# Refining a Minibinder Against a Bacterial Response Regulatory Domain

The surface this binder covers combines helices, strands and loops, with hydrophobic side chains lying among polar and charged ones. It belongs to a bacterial response regulatory domain-containing protein, and the minibinder, 64 residues long, meets it mainly through its second helix. All structures and binding outcomes here are computed, not measured in a laboratory.

Target sequence: MTDETIILIAEDDFGHYALVKKNLWRSCVYSDILHFKDGQEILDFVFMRNSAGVRRQPNASYVLLLDIRMPKVDGVEVLTQIKQDKDLKNMPVIILTTTDDPQEVQRCYERGANLYITKPTDYNAFMDTVERLGHFLSIQSVKVPRVPMASEMAGISG

Starting binder: MSEEKIRELAEEILKDVKKYGIDDDNDAALHGYMFLVEKGYSEEEIKKVLKVYMKLFREDKARR

Backbone model:
């Protein structure tokens, strides 16, 4: 079960996604990694509104790495919807974005973000940050709450 | 890294985490770890600071 933590990366810049994925891999993260190119795709996945794509696994553990600036639905709105949902609010959401605006940081924490990380502008620092984040998630026993299978929610939402 | 520096960093992290209203132990640990990563500290140094910081965090939470 814990060795099946799935990392979700919501990031519209493929280059940034590729760097994050690569450096999580270097940290000995052996979890599946799923990519979502905009806010709508990640919302469709976590709320199980994707009729043809990869679906949430029952009783899997998830961690979301979420960029703020994305097309269609921005990351703050994604964060808000996840943290307002009774079953999804326990899924860790880590903001990983380019801005360090104190008001934006405060707003994300008020909306329930578990961590806010500003992407370093230095390439090596960015890679080190992601690798060390992956290391912490894999061996520091961060207890990632399992997101319940949404069969209860799906039956309600009908 | 001196005991004084360890304590200084631990108190700095505690101040930051209280500013954002972080009360969950796991969130606090992650916050402290990444705070120190961003400042460029080694894993050895981080382990030392986190031990002190998490003690301060739990003591502070218990007072509320």
């Amino acid at each position: 079960m814990t060795d099946e933590t799935i990392i979700l990366i919501a990031e519209d810049d493929f280059g940034h996604y590729a760097l994050v994925k690569k450096n999580l891999w270097r940290s000995c993260v052996y979890s599946d990694i799923l990519h979502f190119k905009d806010g709508q795709e990640i919302l469709d996945f976590v709320f199980m509104r994707n009729s043809a794509g990869v679906r949430r696994q029952p009783n899997a553990s998830y961690v979301l790495l979420l960029d703020i600036r994305m097309p269609k639905v921005d990351g703050v709105e994604v964060l808000t919807q996840i943290k307002q949902d009774k079953d999804l609010k326990n899924m860790p959401v880590i903001i990983l974005t380019t801005t360090d605006d104190p008001q934006e940081v405060q707003r994300c924490y008020e909306r329930g973000a578990n961590l806010y990380i500003t992407k370093p502008t230095d390439y090596n620092a960015f890679m080190d940050t992601v690798e060390r984040l992956g290391h912490f998630l894999s061996i520091q026993s961060v207890k990632v709450p399992r997101v319940p299978m949404a069969s209860e929610m799906a039956g309600i939402s009908g | 890294m001196s005991e004084e520096k360890i304590r200084e960093l631990a108190e700095e992290i505690l101040k930051d985490v209280k500013k954002y209203g972080i009360d969950d132990d796991n969130d606090a640990a992650l916050h402290g770890y990444m705070f120190l990563v961003e400042k460029g500290y080694s894993e050895e140094e981080i382990k030392k600071v986190l031990k002190v910081y998490m003690k301060l965090f739990r003591e502070d939470k218990a007072r509320r």

Each step swaps binder residues in the baseline, the best design so far.

Step 1. The swap is glutamate 43 to leucine, in helix 3, where Glu43 forms a salt bridge with the target's Arg132. Predicted binding trails that of the baseline, which stays. Leucine only grazes Arg132, and the binder's Tyr41 loses its backbone hydrogen bond to that arginine. The missing polar interactions probably explain the decline.

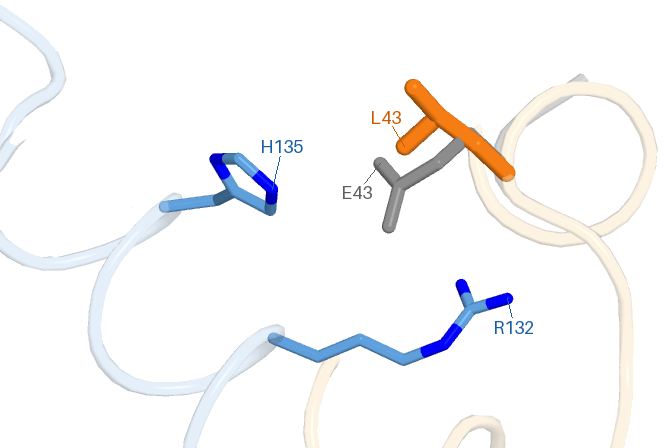
Glutamate 43 to leucine, with the old side chain gray, the new one orange, and target residues Arg132 and His135 blue. These views use one predicted model apiece and draw its polar contacts as dashes; only those that persist from model to model count as bonds in the text.

Step 2. Isoleucine 22 to phenylalanine, in a loop, joins aspartate 27 to glutamate and leucine 30 to methionine, in helix 2. Ile22 rests on the target's Tyr109, Asp27 hydrogen-bonds to its Asn114, and Leu30 lies against its Ile94, Leu115 and Phe136. The result is a large loss of predicted affinity, and nothing is kept. The complex cannot be modelled reliably, so contacts offer no explanation.

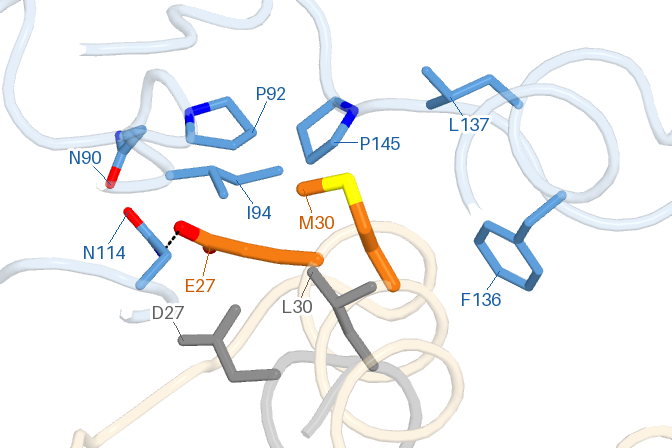
Leucine 30 to methionine and aspartate 27 to glutamate, near target Ile94, Asn114 and Phe136.

Step 3. The swaps are aspartate 27 to serine, glutamate 38 to lysine and serine 42 to asparagine. Asp27 bonds to the target's Asn114, Glu38 in helix 2 brushes its Ile117 and Thr118, and Ser42 in a loop grazes its Arg132. Here the swaps keep predicted binding about steady, and the baseline stands. Ser27 preserves the hydrogen bond, while Lys38 and Asn42 make little or no contact, which may be why so little changes.

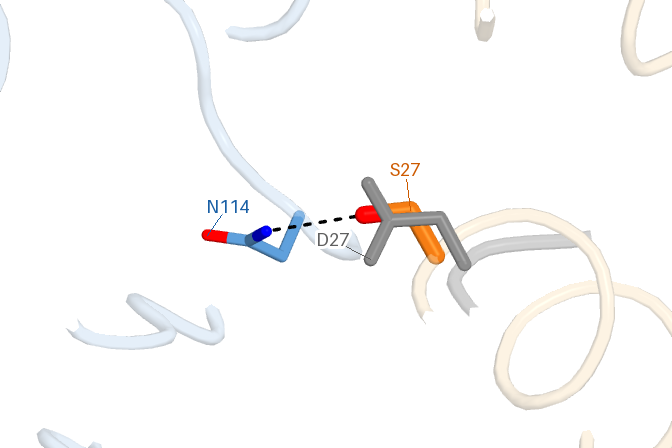
Aspartate 27 to serine, beside target Asn114.

Step 4. Leucine 30 to valine shortens the side chain facing the target's Ile94, Leu115 and Phe136. In the prediction, this mutant looks like a major setback, and it is dropped. No dependable binding arrangement emerges. Valine may be too short to reach this hydrophobic patch, and it also suits a helix less well.

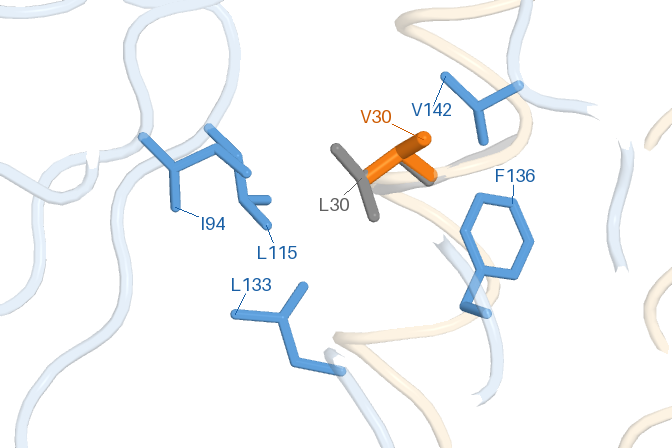
Leucine 30 to valine, overlaid on the earlier pose near target Ile94, Leu115 and Phe136.

Step 5. The swaps are isoleucine 22 to valine, alanine 29 to isoleucine and glutamate 43 to leucine. Ile22 meets the target's Tyr109, Ala29 in helix 2 skims its Phe136, and Glu43 pairs with its Arg132. The variant is predicted to bind far less strongly than the baseline and is set aside. Its placement is uncertain. Leu43, already unfavorable alone, probably contributes, but the effects cannot be separated.

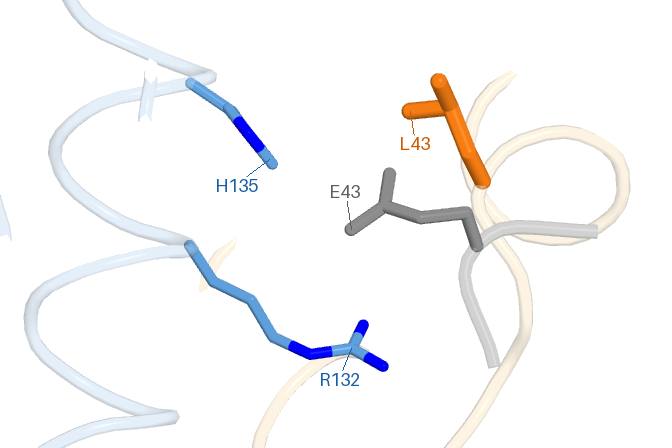
Glutamate 43 to leucine, beside target Arg132 and His135.

Step 6. Leucine 30 to methionine is now made alone, opposite the target's Ile94, Leu115 and Phe136. It renders the binder more potent in the prediction and enters the baseline. Met30 keeps these partners and also reaches the target's Asn114, so its longer, flexible chain seems to fit better than leucine or valine. The loss in step 2 therefore probably involves the accompanying swaps.

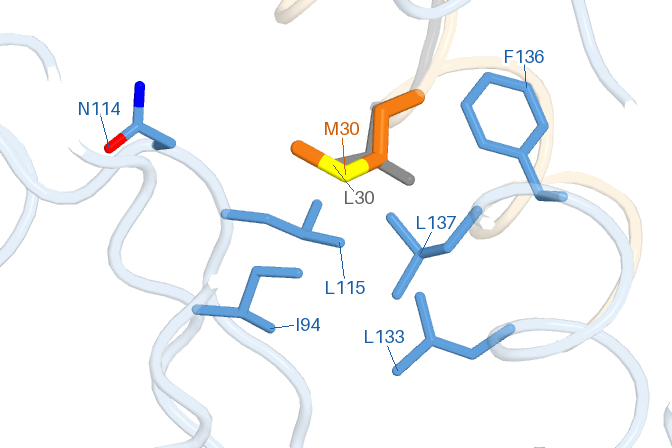
Leucine 30 to methionine, among target Ile94, Asn114, Leu115 and Phe136.

Step 7. Glutamate 38 to glutamine removes the charge from a residue that has no lasting target contact in this baseline. Predicted binding surpasses that of the baseline, and the swap is carried forward. Gln38 hydrogen-bonds to the backbone of the target's Thr118 and leans on its Thr129. The likely reason is that an amide can donate a hydrogen bond, which a charged carboxylate cannot.

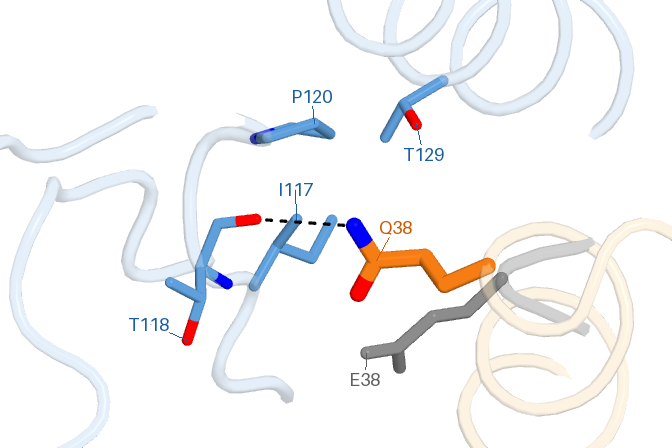
Glutamate 38 to glutamine, near target Ile117, Thr118 and Thr129.

Step 8. The swaps are lysine 19 to serine, methionine 30 to leucine and glutamate 43 to alanine. Lys19 in helix 1 hardly reaches the target's Gln106, Met30 covers its hydrophobic patch and Asn114, and Glu43 pairs with its Arg132. Predicted affinity falls steeply, so the baseline holds. Ser19 stays marginal, Leu30 gives up Asn114, and Ala43 cannot form the salt bridge. The latter two losses plausibly add up.

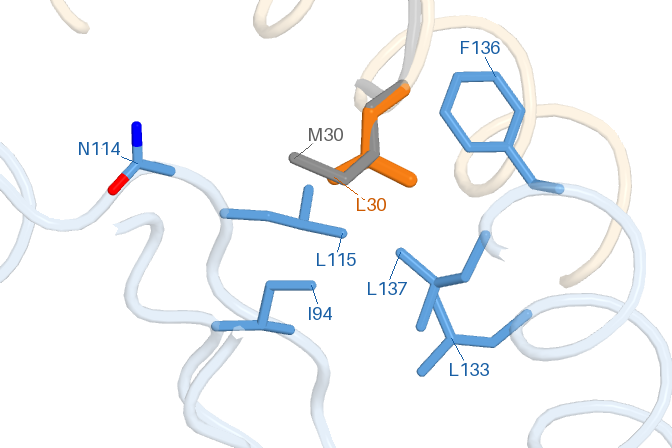
Methionine 30 to leucine, among target Ile94, Asn114, Leu115 and Phe136.

Step 9. Helix 2 receives asparagine 26 to phenylalanine, tyrosine 33 to methionine and glutamine 38 to tyrosine. Asn26 brushes the target's Lys143, and Gln38 bonds to its Thr118. Tyr33 lies on the target's Arg132 and Phe136, hydrogen-bonding to the arginine's backbone. Here the swaps sharply lower predicted binding and are discarded. With no trustworthy model of the complex, lost hydrogen bonds are only a possible cause.

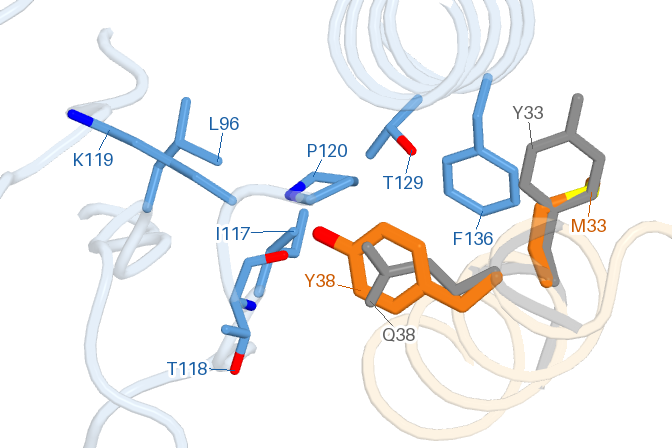
Glutamine 38 to tyrosine and tyrosine 33 to methionine, overlaid on the earlier pose near target Thr118, Thr129 and Phe136.

Step 10. The swaps are lysine 19 to glutamate, aspartate 27 to serine and tyrosine 33 to isoleucine. Lys19 grazes the target's Gln106, Asp27 bonds to its Asn114, and Tyr33 spans its Arg132 and Phe136. As modelled, the mutant looks far weaker, and it is not kept. Glu19 and Ser27 behave much like their predecessors, but Ile33 retains only Phe136. The binder shifts: its Tyr20, Met30 and Met34 leave the target's Gln106, Leu115 and Ile117 respectively, though the methionines find other partners. Losing the aromatic ring may drive this movement.

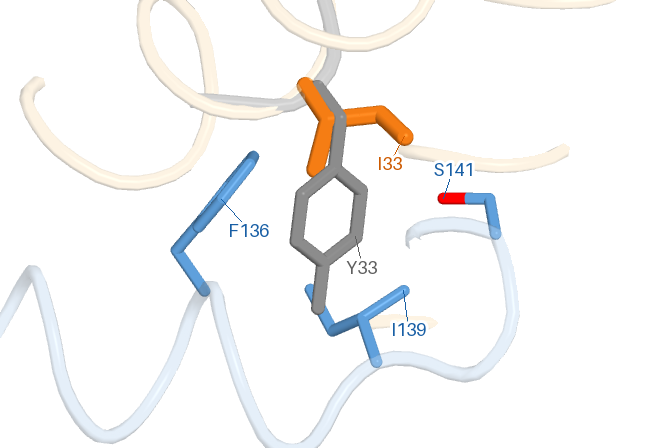
Tyrosine 33 to isoleucine, with the old binder overlaid on the new pose near target Phe136, Ile139 and Ser141.

Step 11. Tyrosine 20 to tryptophan enlarges a helix 1 ring lying against the target's Val105, Gln106 and Tyr109. The variant is expected to bind about as strongly as the baseline, which stays. Trp20 meets the same partners, while the binder's His31 loses its hydrogen bond to Tyr109. Either ring apparently covers this surface adequately.

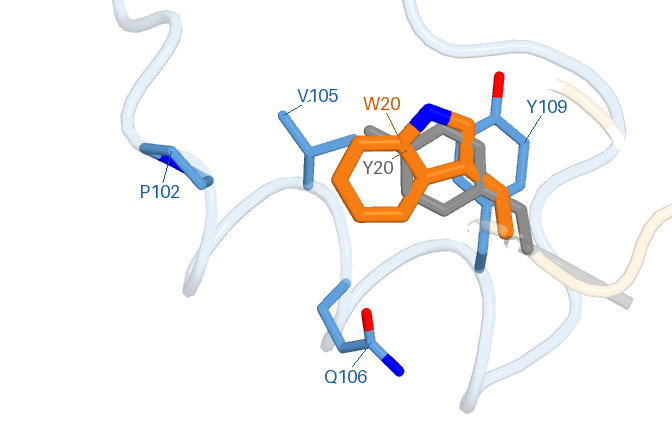
Tyrosine 20 to tryptophan, beside target Val105, Gln106 and Tyr109.

Step 12. Helix 2 takes alanine 29 to valine, methionine 30 to leucine and histidine 31 to tyrosine. Ala29 skims the target's Phe136, Met30 covers its hydrophobic patch and Asn114, and His31 hydrogen-bonds to its Tyr109. The swaps leave predicted potency about the same and are not adopted. Val29 now presses on Phe136, and Tyr31 on the target's Tyr109 and Leu115. However, Leu30 misses Asn114, and the binder's Tyr33 loses its hydrogen bond. Gains and losses may cancel.

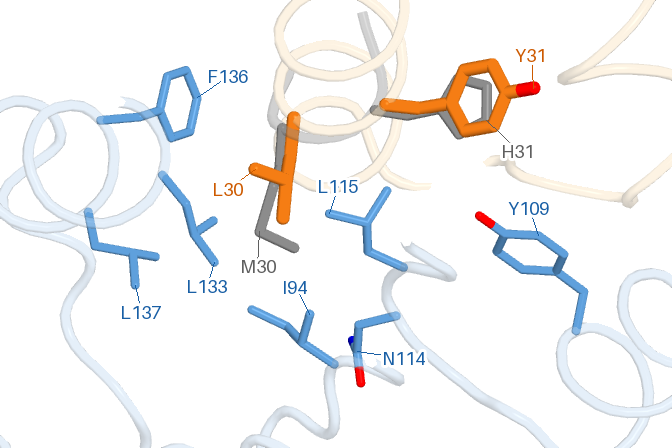
Methionine 30 to leucine and histidine 31 to tyrosine, near target Tyr109, Asn114, Leu115 and Phe136.

Step 13. The swaps, all in helix 2, are aspartate 25 to glutamate, alanine 29 to leucine and histidine 31 to tyrosine. Asp25 has no stable target partner, Ala29 skims the target's Phe136, and His31 bonds to its Tyr109. Predicted binding surpasses that of the baseline, and all three swaps are carried forward. Glu25 remains unengaged, Leu29 settles against Phe136, and Tyr31 meets the target's Tyr109 and Leu115. Broader nonpolar contact, this time with Met30 retained, is the likely reason, though no single swap can be credited.

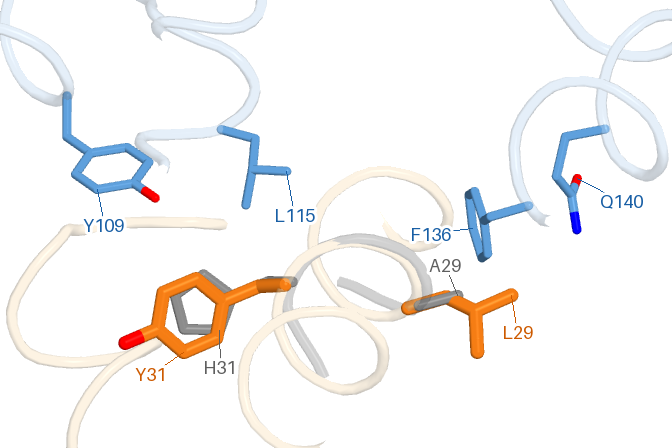
Histidine 31 to tyrosine and alanine 29 to leucine, near target Tyr109, Leu115 and Phe136.

Step 14. Leucine 29 to glutamine places a polar side chain where leucine meets the target's Phe136. Predicted affinity is roughly level, and Leu29 stays. Gln29 also rests on the ring, perhaps through its methylene groups, so a strictly hydrophobic residue seems unnecessary.

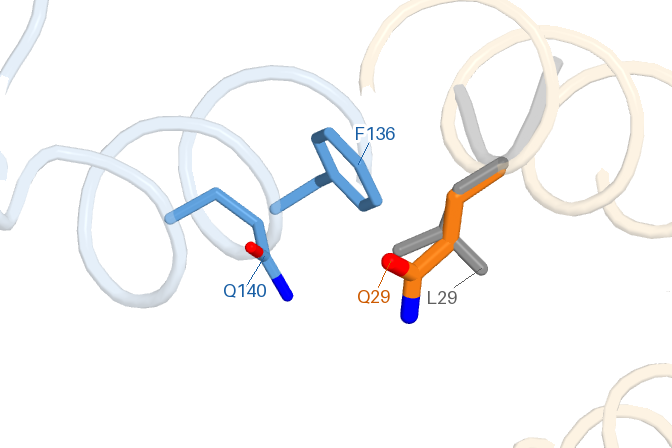
Leucine 29 to glutamine, beside target Phe136 and Gln140.

Step 15. Glutamine 38 to asparagine shortens the side chain that bonds to the target's Thr118 backbone and touches its Thr129. Here the swap greatly lowers predicted binding, so Gln38 remains. Asn38 makes no persistent contact with the target. Its amide, on a chain one carbon shorter, presumably cannot reach.

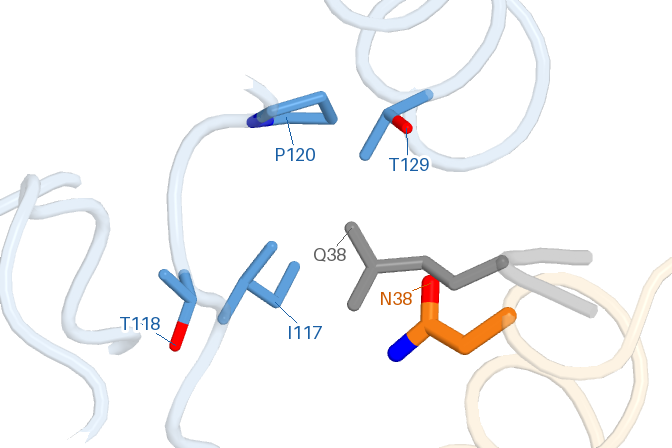
Glutamine 38 to asparagine, near target Ile117, Thr118 and Thr129.

Step 16. The swaps are tyrosine 20 to methionine, valine 37 to phenylalanine and glutamine 38 to tyrosine. Tyr20 covers the target's Val105, Gln106 and Tyr109, Val37 in helix 2 abuts its Arg132, and Gln38 bonds to its Thr118. By computation, the mutant looks much weaker, and the baseline is unchanged. No reliable pose is found. Crowding by the new rings or loss of the Gln38 bond could contribute.

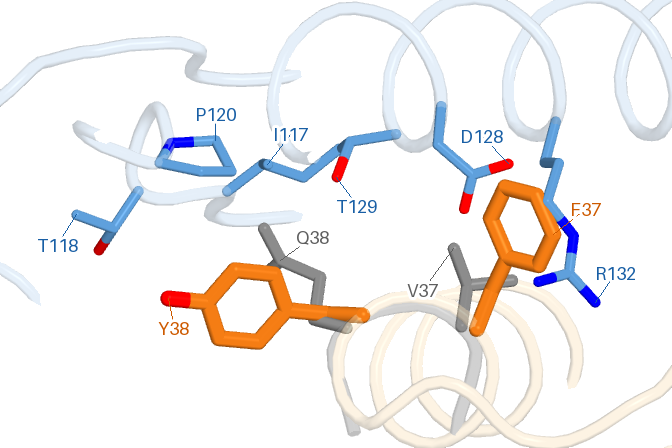
Valine 37 to phenylalanine and glutamine 38 to tyrosine, overlaid on the earlier pose near target Thr118, Thr129 and Arg132.

Step 17. Leucine 29 to methionine removes the branch from a side chain resting on the target's Phe136. The variant is predicted to bind about as strongly as the baseline, so leucine is retained. Met29 makes the same contact, as glutamine does, suggesting a tolerant position.

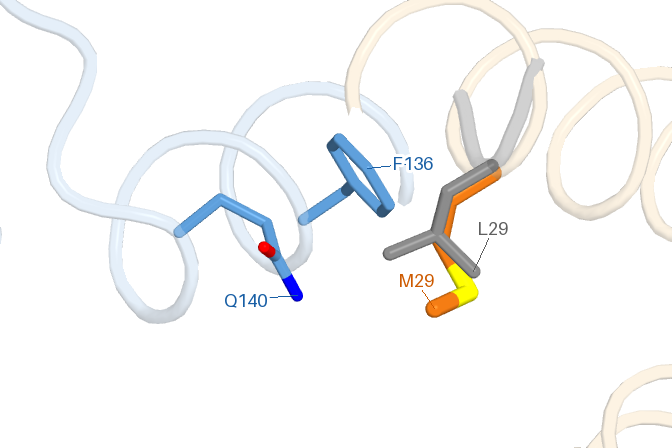
Leucine 29 to methionine, beside target Phe136 and Gln140.

The best design comes from step 13 and differs from the start by Glu25, Leu29, Met30, Tyr31 and Gln38. Its predicted binding is far better than the starting binder's, and its interface is modelled with confidence.

Final binder: MSEEKIRELAEEILKDVKKYGIDDENDALMYGYMFLVQKGYSEEEIKKVLKVYMKLFREDKARR

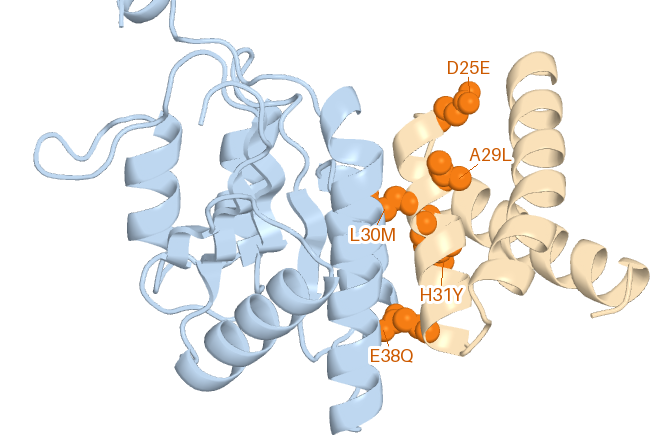
The final complex, with the target pale blue, the binder pale orange, and side chains that differ from the start as orange spheres.

Against this target, the predictions favor side chains with sufficient reach from helix 2. The clearest cases are Met30, on the target's Ile94, Asn114, Leu115 and Phe136, and Gln38, at its Thr118 backbone. They also favor Glu43 opposite the target's Arg132. Tyr31 and a leucine, glutamine or methionine at binder position 29 appear suitable, although their benefit is seen only in combination. Binder position 20 accepts tyrosine or tryptophan, and position 27 seems to accept aspartate or serine for hydrogen bonding. The binder's Ile22, Tyr33, Met34 and Val37 supply further packing but are never varied alone. The predictions argue against shorter side chains at 30 or 38, against nonpolar residues at 43 and, less certainly, against removing the ring at 33 or adding rings at 37 and 38.